The target is a DUF4783 domain-containing protein from Bacteroidota, possibly just one domain of it. The binding site is mostly beta strand, with small contributions from loops and a helix.

Target sequence: MKCFDTPQKFALPLLALLFLSASADLSSISGYISTGNAKGLSAHFDNLVELHLDDQEGTFSRTQAEQIMKDFFRQYPPRTFSFLQDGISEGANMQYAIGTYVSGSRKFRTYVYLKKRNGQMLIQELSFQYE

The binder is an antibody Fv, starting from: VH: EVQLVESGGSVVQPGRALRLSCAASGITISDYNMYWVRQAPGKGLEWLGYIRRGSGRTYYADSVKGRFTISRDNSKNTLYLQMNSLRIEDTAVYYCAKFPEMGFFEDREVGVWGQGTTVTVSS VL: QSVLTQPRSVSGSPGQSVTISCTGTSSDVNLIYYVSWYQQHPGKAPKFMIYDVSDRPSGVPDRFSGSKSGNTASLIISGLQAEDEADYYCSSLLANDRYVFGGGTQLTVL

The predicted pose of the binder on its target:
Amino acid sequence: MKCFDTPQKFALPLLALLFLSASADLSSISGYISTGNAKGLSAHFDNLVELHLDDQEGTFSRTQAEQIMKDFFRQYPPRTFSFLQDGISEGANMQYAIGTYVSGSRKFRTYVYLKKRNGQMLIQELSFQYE
Amino acid sequence: EVQLVESGGSVVQPGRALRLSCAASGITISDYNMYWVRQAPGKGLEWLGYIRRGSGRTYYADSVKGRFTISRDNSKNTLYLQMNSLRIEDTAVYYCAKFPEMGFFEDREVGVWGQGTTVTVSS
Amino acid sequence: QSVLTQPRSVSGSPGQSVTISCTGTSSDVNLIYYVSWYQQHPGKAPKFMIYDVSDRPSGVPDRFSGSKSGNTASLIISGLQAEDEADYYCSSLLANDRYVFGGGTQLTVL
């Protein structure tokens, strides 16, 4: 019936990617994901966030997304998480990061997309694709 | 250039069904959320629903939920709106559209409307 | 009840600026997060002028700009031209990928 919406997320430009840190936000985000801290993570959400999870997809308010992530971390407690790569595009207004999330024997590819809002990089999209 | 062209609008009686088509060029429609919007004569714009990129999951406005169905045929790059149990208040110009989207992917900033196709429901 | 409130009409003279407001109500939806603006000439399809509050699509003149303050988004049209006479709609993206539209504003260029 419905398929998980995944292929388009990896059609990123083949530009030469410079490593740039977005105000150390990726370190904090990684820490909150690694510890299953939905409240801490949601402080980095935009007002609307697109989520792609195992059984949830769509656009949610920050508060809805926080609760959804809380349920996700409860269902799939993090064993390990780290970002493997990131990149910045479009005049440093946008950033992506890709990581690996392990919960028990399950492995998810994690995608985080951020856009600059008033000088701060906020999460607009967060995806956990079961491998 | 991205183009959307609607077709299938006609004059029909209440209770009948009608299928609208939206042929896309310049994009692959399964890569983007695609929307249906209508505009009754002399009225504003009304969002009807959408089909989600990739998965094809659909959502509908309460006004049409249960009567209208959005689908797509990826091999023809065509979006459809199946309208059942048509009512006089469904009389409108029907548009398909691609809205600018959140996310970091090709052509996310591109928004386009079709030219519209007119549906008239009258006895 | 309308979720997004726009003035029914606004007017201005050529070369001047006008502002069209779009305000969320407080009942069920009163937040303006991902606002877009559309221009519609009579008998024509709408055209995107602004998305995500202030971002301008390629090909839209920079005399069209958008902003937000609190629960009100604004479309500002400077250097008003006769061709700007049209209906203008706002929309807001809500949770669950729903969009709501304002009722529209008729701009008259005097």

Binder residues are marked HC (heavy chain) or LC (light chain), and unmarked residues are the target's. Numbering runs sequentially along each chain. All structures and binding effects are computed, and none has been tested experimentally. Each trial modifies the incumbent, the best design so far.

## Trial 1: HC 55, LC 97

Does replacing HC Ser55 with Gly and LC Asp97 with Asn weaken or strengthen binding?

Result: Neither; predicted binding is steady, and the incumbent stays. Glycine gives up serine's hydrogen bond to Glu57 in CDR-H2, while asparagine keeps aspartate's bond to Thr59 in CDR-L3. New contacts elsewhere may offset the losses.

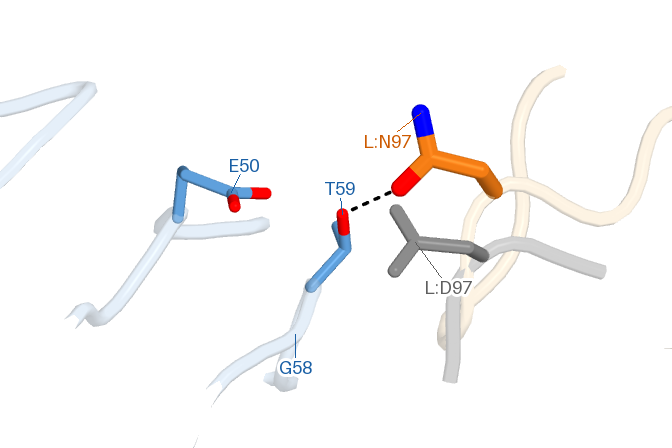
LC Asp97 to Asn near Glu50, Gly58 and Thr59, with the old side chain gray, the new orange and the target blue. These views use one predicted model apiece and draw its polar contacts as dashes; the text counts only contacts that most of the models share.

## Trial 2: HC 53, LC 97

Are HC Arg53 to Asn and LC Asp97 to Ser expected to increase affinity?

Result: No; a large decrease is expected. The variant cannot be placed reliably on the target. Losing arginine's salt bridge to Glu50 is a plausible cause, though the Thr59 hydrogen bond is also at stake.

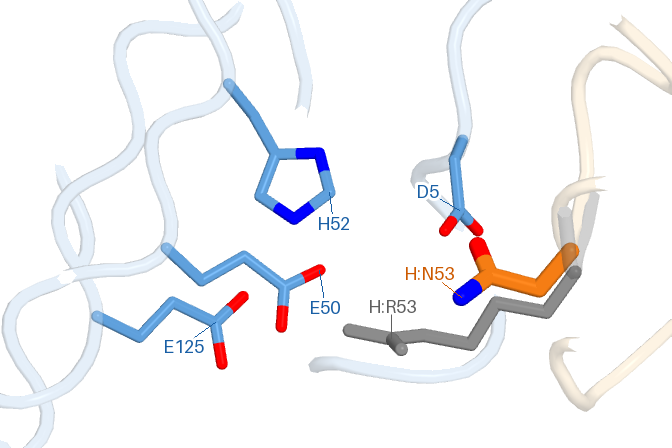
HC Arg53 to Asn, overlaid on the earlier pose, near Glu50, His52 and Glu125.

## Trial 3: HC 52, HC 109

Any binding benefit from HC Arg52 to Tyr and HC Glu109 to Gln?

Result: Yes, a predicted benefit, making this the incumbent. Tyrosine trades salt bridges with Glu50 and Glu57 for a Glu50 hydrogen bond and broader packing on His52, Glu57 and Gly58. Glutamine removes a negative charge near Glu90, probably easing repulsion. The pose shifts, and HC Arg57 now pairs with Glu57.

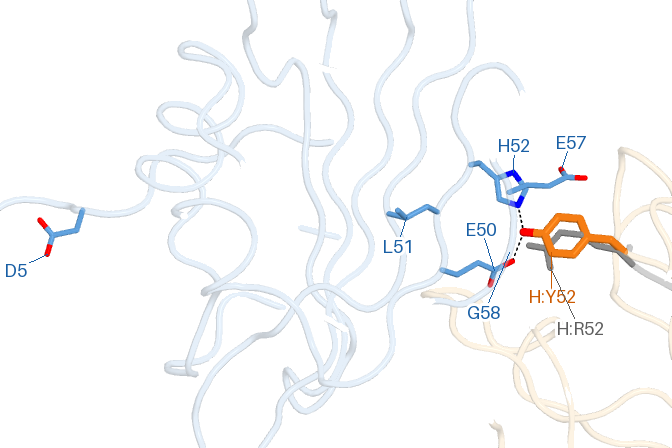
HC Arg52 to Tyr near Glu50, His52, Glu57 and Gly58.

## Trial 4: LC 34, LC 93

Would LC Tyr34 to Thr and LC Leu93 to Phe make a stronger or weaker binder?

Result: Much weaker, by prediction, with no dependable pose. Both original residues rest on Leu48, and the CDR-L1 tyrosine hydrogen-bonds to Asp46, Gln124 and the Leu48 backbone. Threonine is probably too short to span that network.

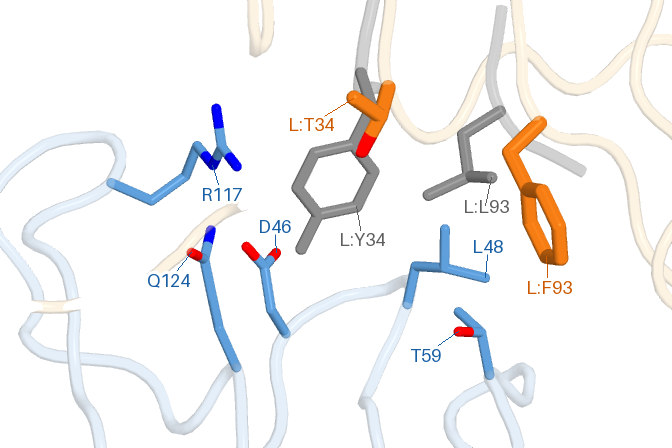
LC Tyr34 to Thr and LC Leu93 to Phe near Asp46, Leu48 and Gln124.

## Trial 5: HC 33, HC 53

True or false: HC Asn33 to Asp with HC Arg53 to Lys would outbind the incumbent.

Result: False, it is predicted to underperform badly. Arginine bridges Glu50 and Glu125, whereas lysine, lacking that broad charged head, holds only Glu50. HC Tyr52 also loses its Glu50 bond. Neither residue at HC 33 makes steady contact, but adding negative charge may hurt too.

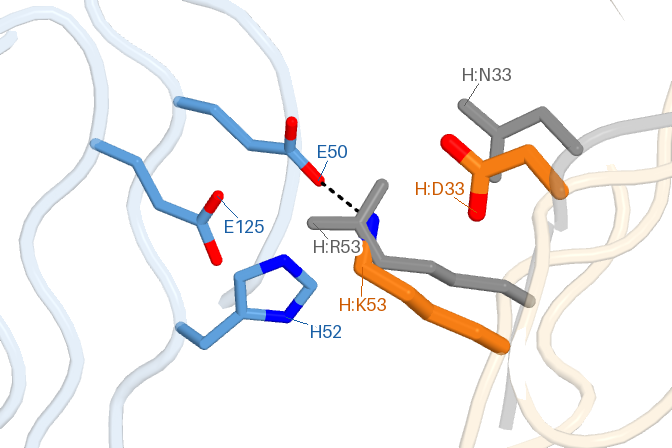
HC Arg53 to Lys and HC Asn33 to Asp near Glu50, His52 and Glu125.

## Trial 6: HC 57, LC 93

Do HC Arg57 to Tyr and LC Leu93 to Ile weaken or strengthen binding?

Result: They sharply weaken predicted binding. Tyrosine cannot preserve the Glu57 salt bridge, and isoleucine's different branching may fit Leu48 poorly. With no trustworthy pose, the cause stays unclear.

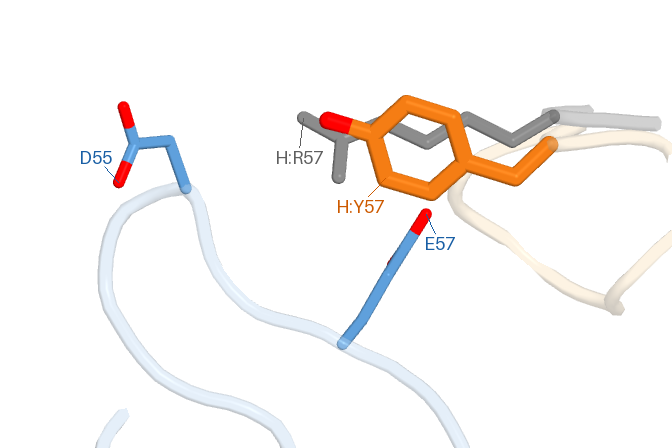
HC Arg57 to Tyr, overlaid on the earlier pose, near Asp55 and Glu57.

## Trial 7: HC 104, LC 33

Are HC Phe104 to Leu and LC Tyr33 to Thr expected to increase affinity?

Result: No; a decrease is expected. In CDR-H3, leucine keeps Met94, Tyr96 and Tyr113 but loses the ring's contacts with Ile88, Ser89 and Gln95. Threonine retains Asn47 and adds Leu48, so the shrunken CDR-H3 footprint is the likelier cause.

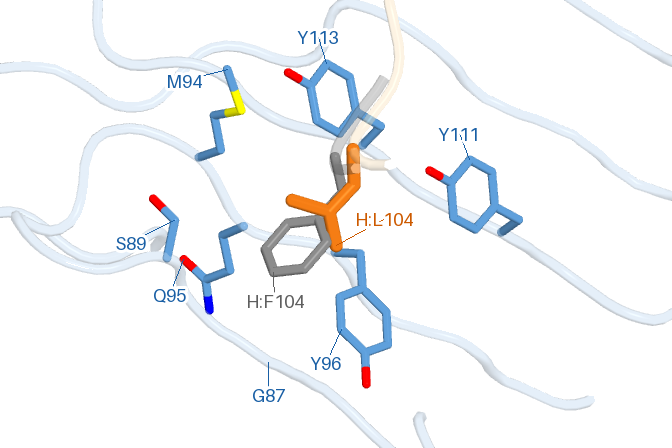
HC Phe104 to Leu near Ser89, Met94, Gln95, Tyr96 and Tyr113.

## Trial 8: HC 53, HC 104

Any binding benefit from HC Arg53 to Ser and HC Phe104 to Ser?

Result: None. The pair is a severe predicted liability, leaving no credible pose. Small, neutral serine can presumably replace neither the salt bridges to Glu50 and Glu125 nor the packing around Tyr96.

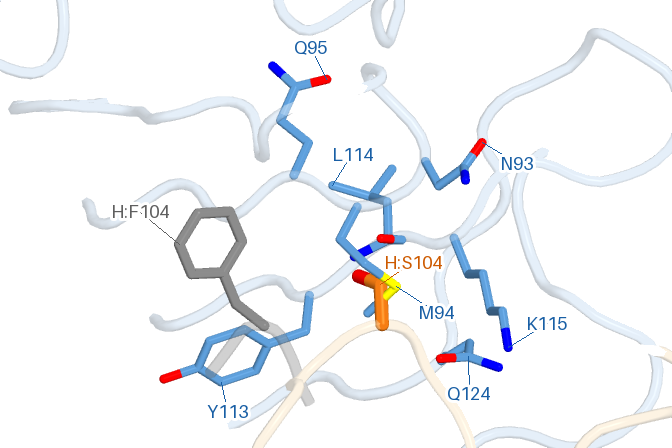
HC Phe104 to Ser, overlaid on the earlier pose, near Met94, Gln95 and Tyr113.

## Trial 9: HC 52, HC 102

Would HC Tyr52 to Arg and HC Met102 to Arg make a stronger or weaker binder?

Result: Stronger, by prediction, and it becomes the incumbent. HC Arg52 restores the Glu50 salt bridge. HC Arg102 gives up methionine's packing on Glu50 but keeps Gln124 and donates a hydrogen bond to the Leu48 backbone, which methionine's side chain cannot do. Either replacement may contribute.

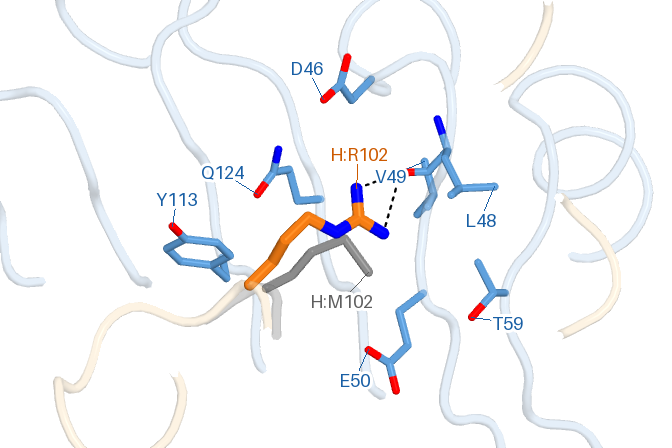
HC Met102 to Arg near Asp46, Leu48, Glu50 and Gln124.

## Trial 10: HC 104, LC 32

True or false: HC Phe104 to Tyr with LC Ile32 to Phe would outbind the incumbent.

Result: False, it is predicted to underperform. Tyrosine keeps phenylalanine's packing and adds a hydrogen bond to the Ile88 backbone, while LC 32 makes no lasting contact either way. The contacts don't explain the decline.

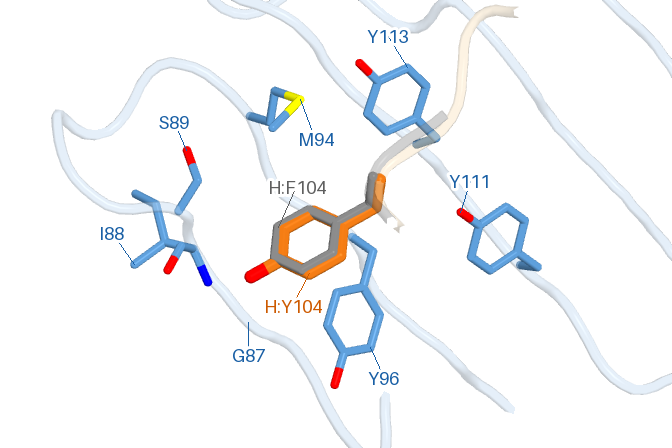
HC Phe104 to Tyr near Ile88, Met94, Tyr96 and Tyr113.

## Trial 11: HC 103, LC 52

Do HC Gly103 to Met and LC Asp52 to Trp weaken or strengthen binding?

Result: They greatly weaken modelled binding. Tryptophan lies against Lys115 and Gln124 but forfeits the CDR-L2 aspartate's salt bridges to Lys115 and Arg117, probably a poor trade at this basic patch. Methionine only grazes Met94, and HC Arg102 loses its bond to the Leu48 backbone.

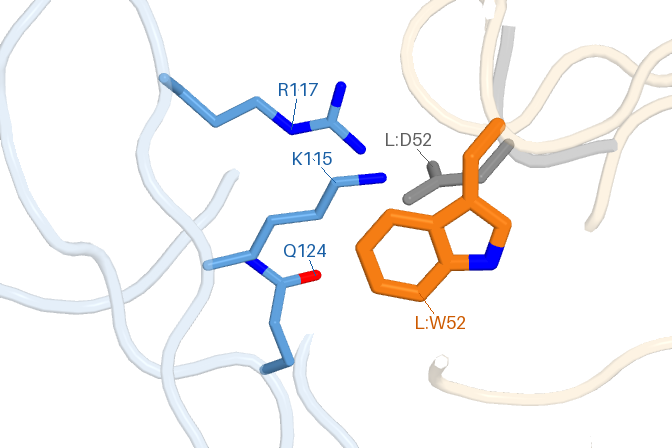
LC Asp52 to Trp near Lys115, Arg117 and Gln124.

## Trial 12: LC 33, LC 93

Are LC Tyr33 to His and LC Leu93 to Tyr expected to increase affinity?

Result: No; little change is expected, and the incumbent stays. Histidine keeps Asn47 and adds a hydrogen bond to Asp46. The new tyrosine leaves Leu48 but hydrogen-bonds to Thr59, while LC Asp97 loses its own Thr59 bond and sits near like-charged Glu50. These changes seem to cancel.

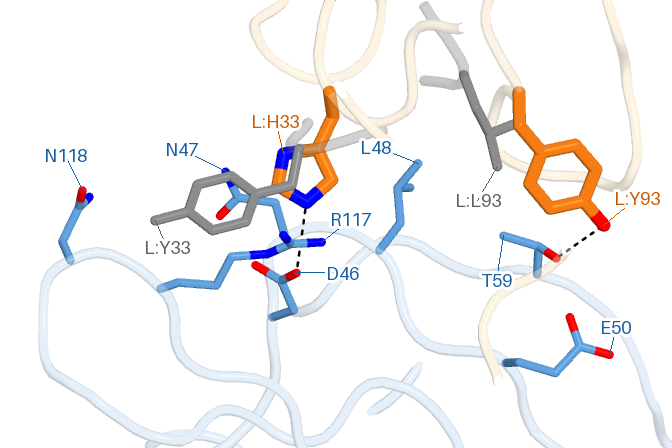
LC Tyr33 to His and LC Leu93 to Tyr near Asp46, Asn47, Leu48 and Thr59.

## Trial 13: HC 57, LC 95

Any binding benefit from HC Arg57 to Leu and LC Ala95 to Pro?

Result: Yes, a predicted benefit, and both replacements carry forward. Arginine by now only brushes Glu57, whereas leucine packs against it. Proline turns alanine's glancing contacts into packing on Leu48, Phe60 and Ser61, and may stiffen CDR-L3. HC Arg102 also gains a salt bridge to Asp46, despite nearing positive Arg117.

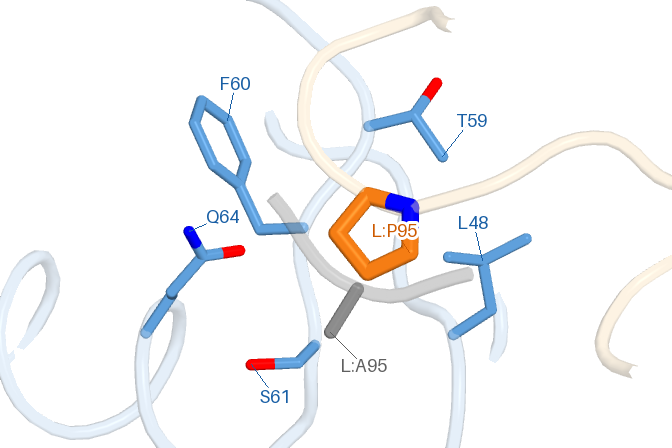
LC Ala95 to Pro near Leu48, Phe60 and Ser61.

## Trial 14: HC 103, HC 105

Would HC Gly103 to Thr and HC Phe105 to His make a stronger or weaker binder?

Result: Far weaker, by prediction, with no settled pose. Glycine scarcely meets Met94 and Tyr113, but CDR-H3 may need its flexibility. The more polar histidine may also pack less well on Tyr96.

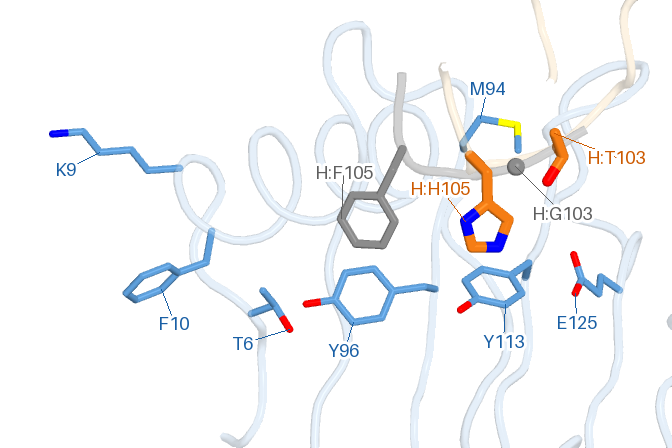
HC Gly103 to Thr and HC Phe105 to His near Met94, Tyr96 and Tyr113.

## What the target wants

The best design comes from trial 13 and is predicted to bind far better than the start, with a confidently modelled interface. It carries HC Arg57 to Leu, HC Met102 to Arg, HC Glu109 to Gln and LC Ala95 to Pro.

Its sequence: VH: EVQLVESGGSVVQPGRALRLSCAASGITISDYNMYWVRQAPGKGLEWLGYIRRGSGLTYYADSVKGRFTISRDNSKNTLYLQMNSLRIEDTAVYYCAKFPERGFFEDRQVGVWGQGTTVTVSS VL: QSVLTQPRSVSGSPGQSVTISCTGTSSDVNLIYYVSWYQQHPGKAPKFMIYDVSDRPSGVPDRFSGSKSGNTASLIISGLQAEDEADYYCSSLLPNDRYVFGGGTQLTVL

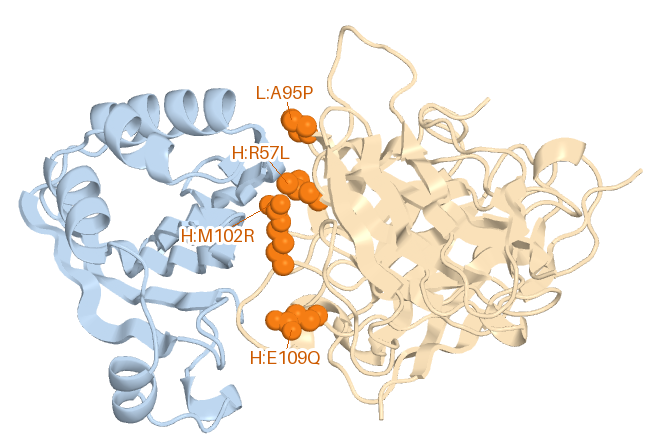
The final complex, with the target pale blue, the binder pale orange and changed side chains as orange spheres.

Replacements came in pairs, so individual preferences are inferences. The predictions favor matched charges: HC Arg53 between Glu50 and Glu125, HC Arg52 at Glu50, HC Arg102 at Asp46 and the Leu48 backbone, and LC Asp52 facing Lys115 and Arg117. They also favor close nonpolar packing, with HC Phe104 across Met94, Tyr96 and Tyr113, HC Phe105 on Tyr96, and LC Pro95 against Leu48 and Phe60.

They argue against swapping HC Arg53 or HC Phe104 even for close relatives, enlarging HC Gly103, shortening LC Tyr34, or keeping negative charge at HC 109 near Glu90.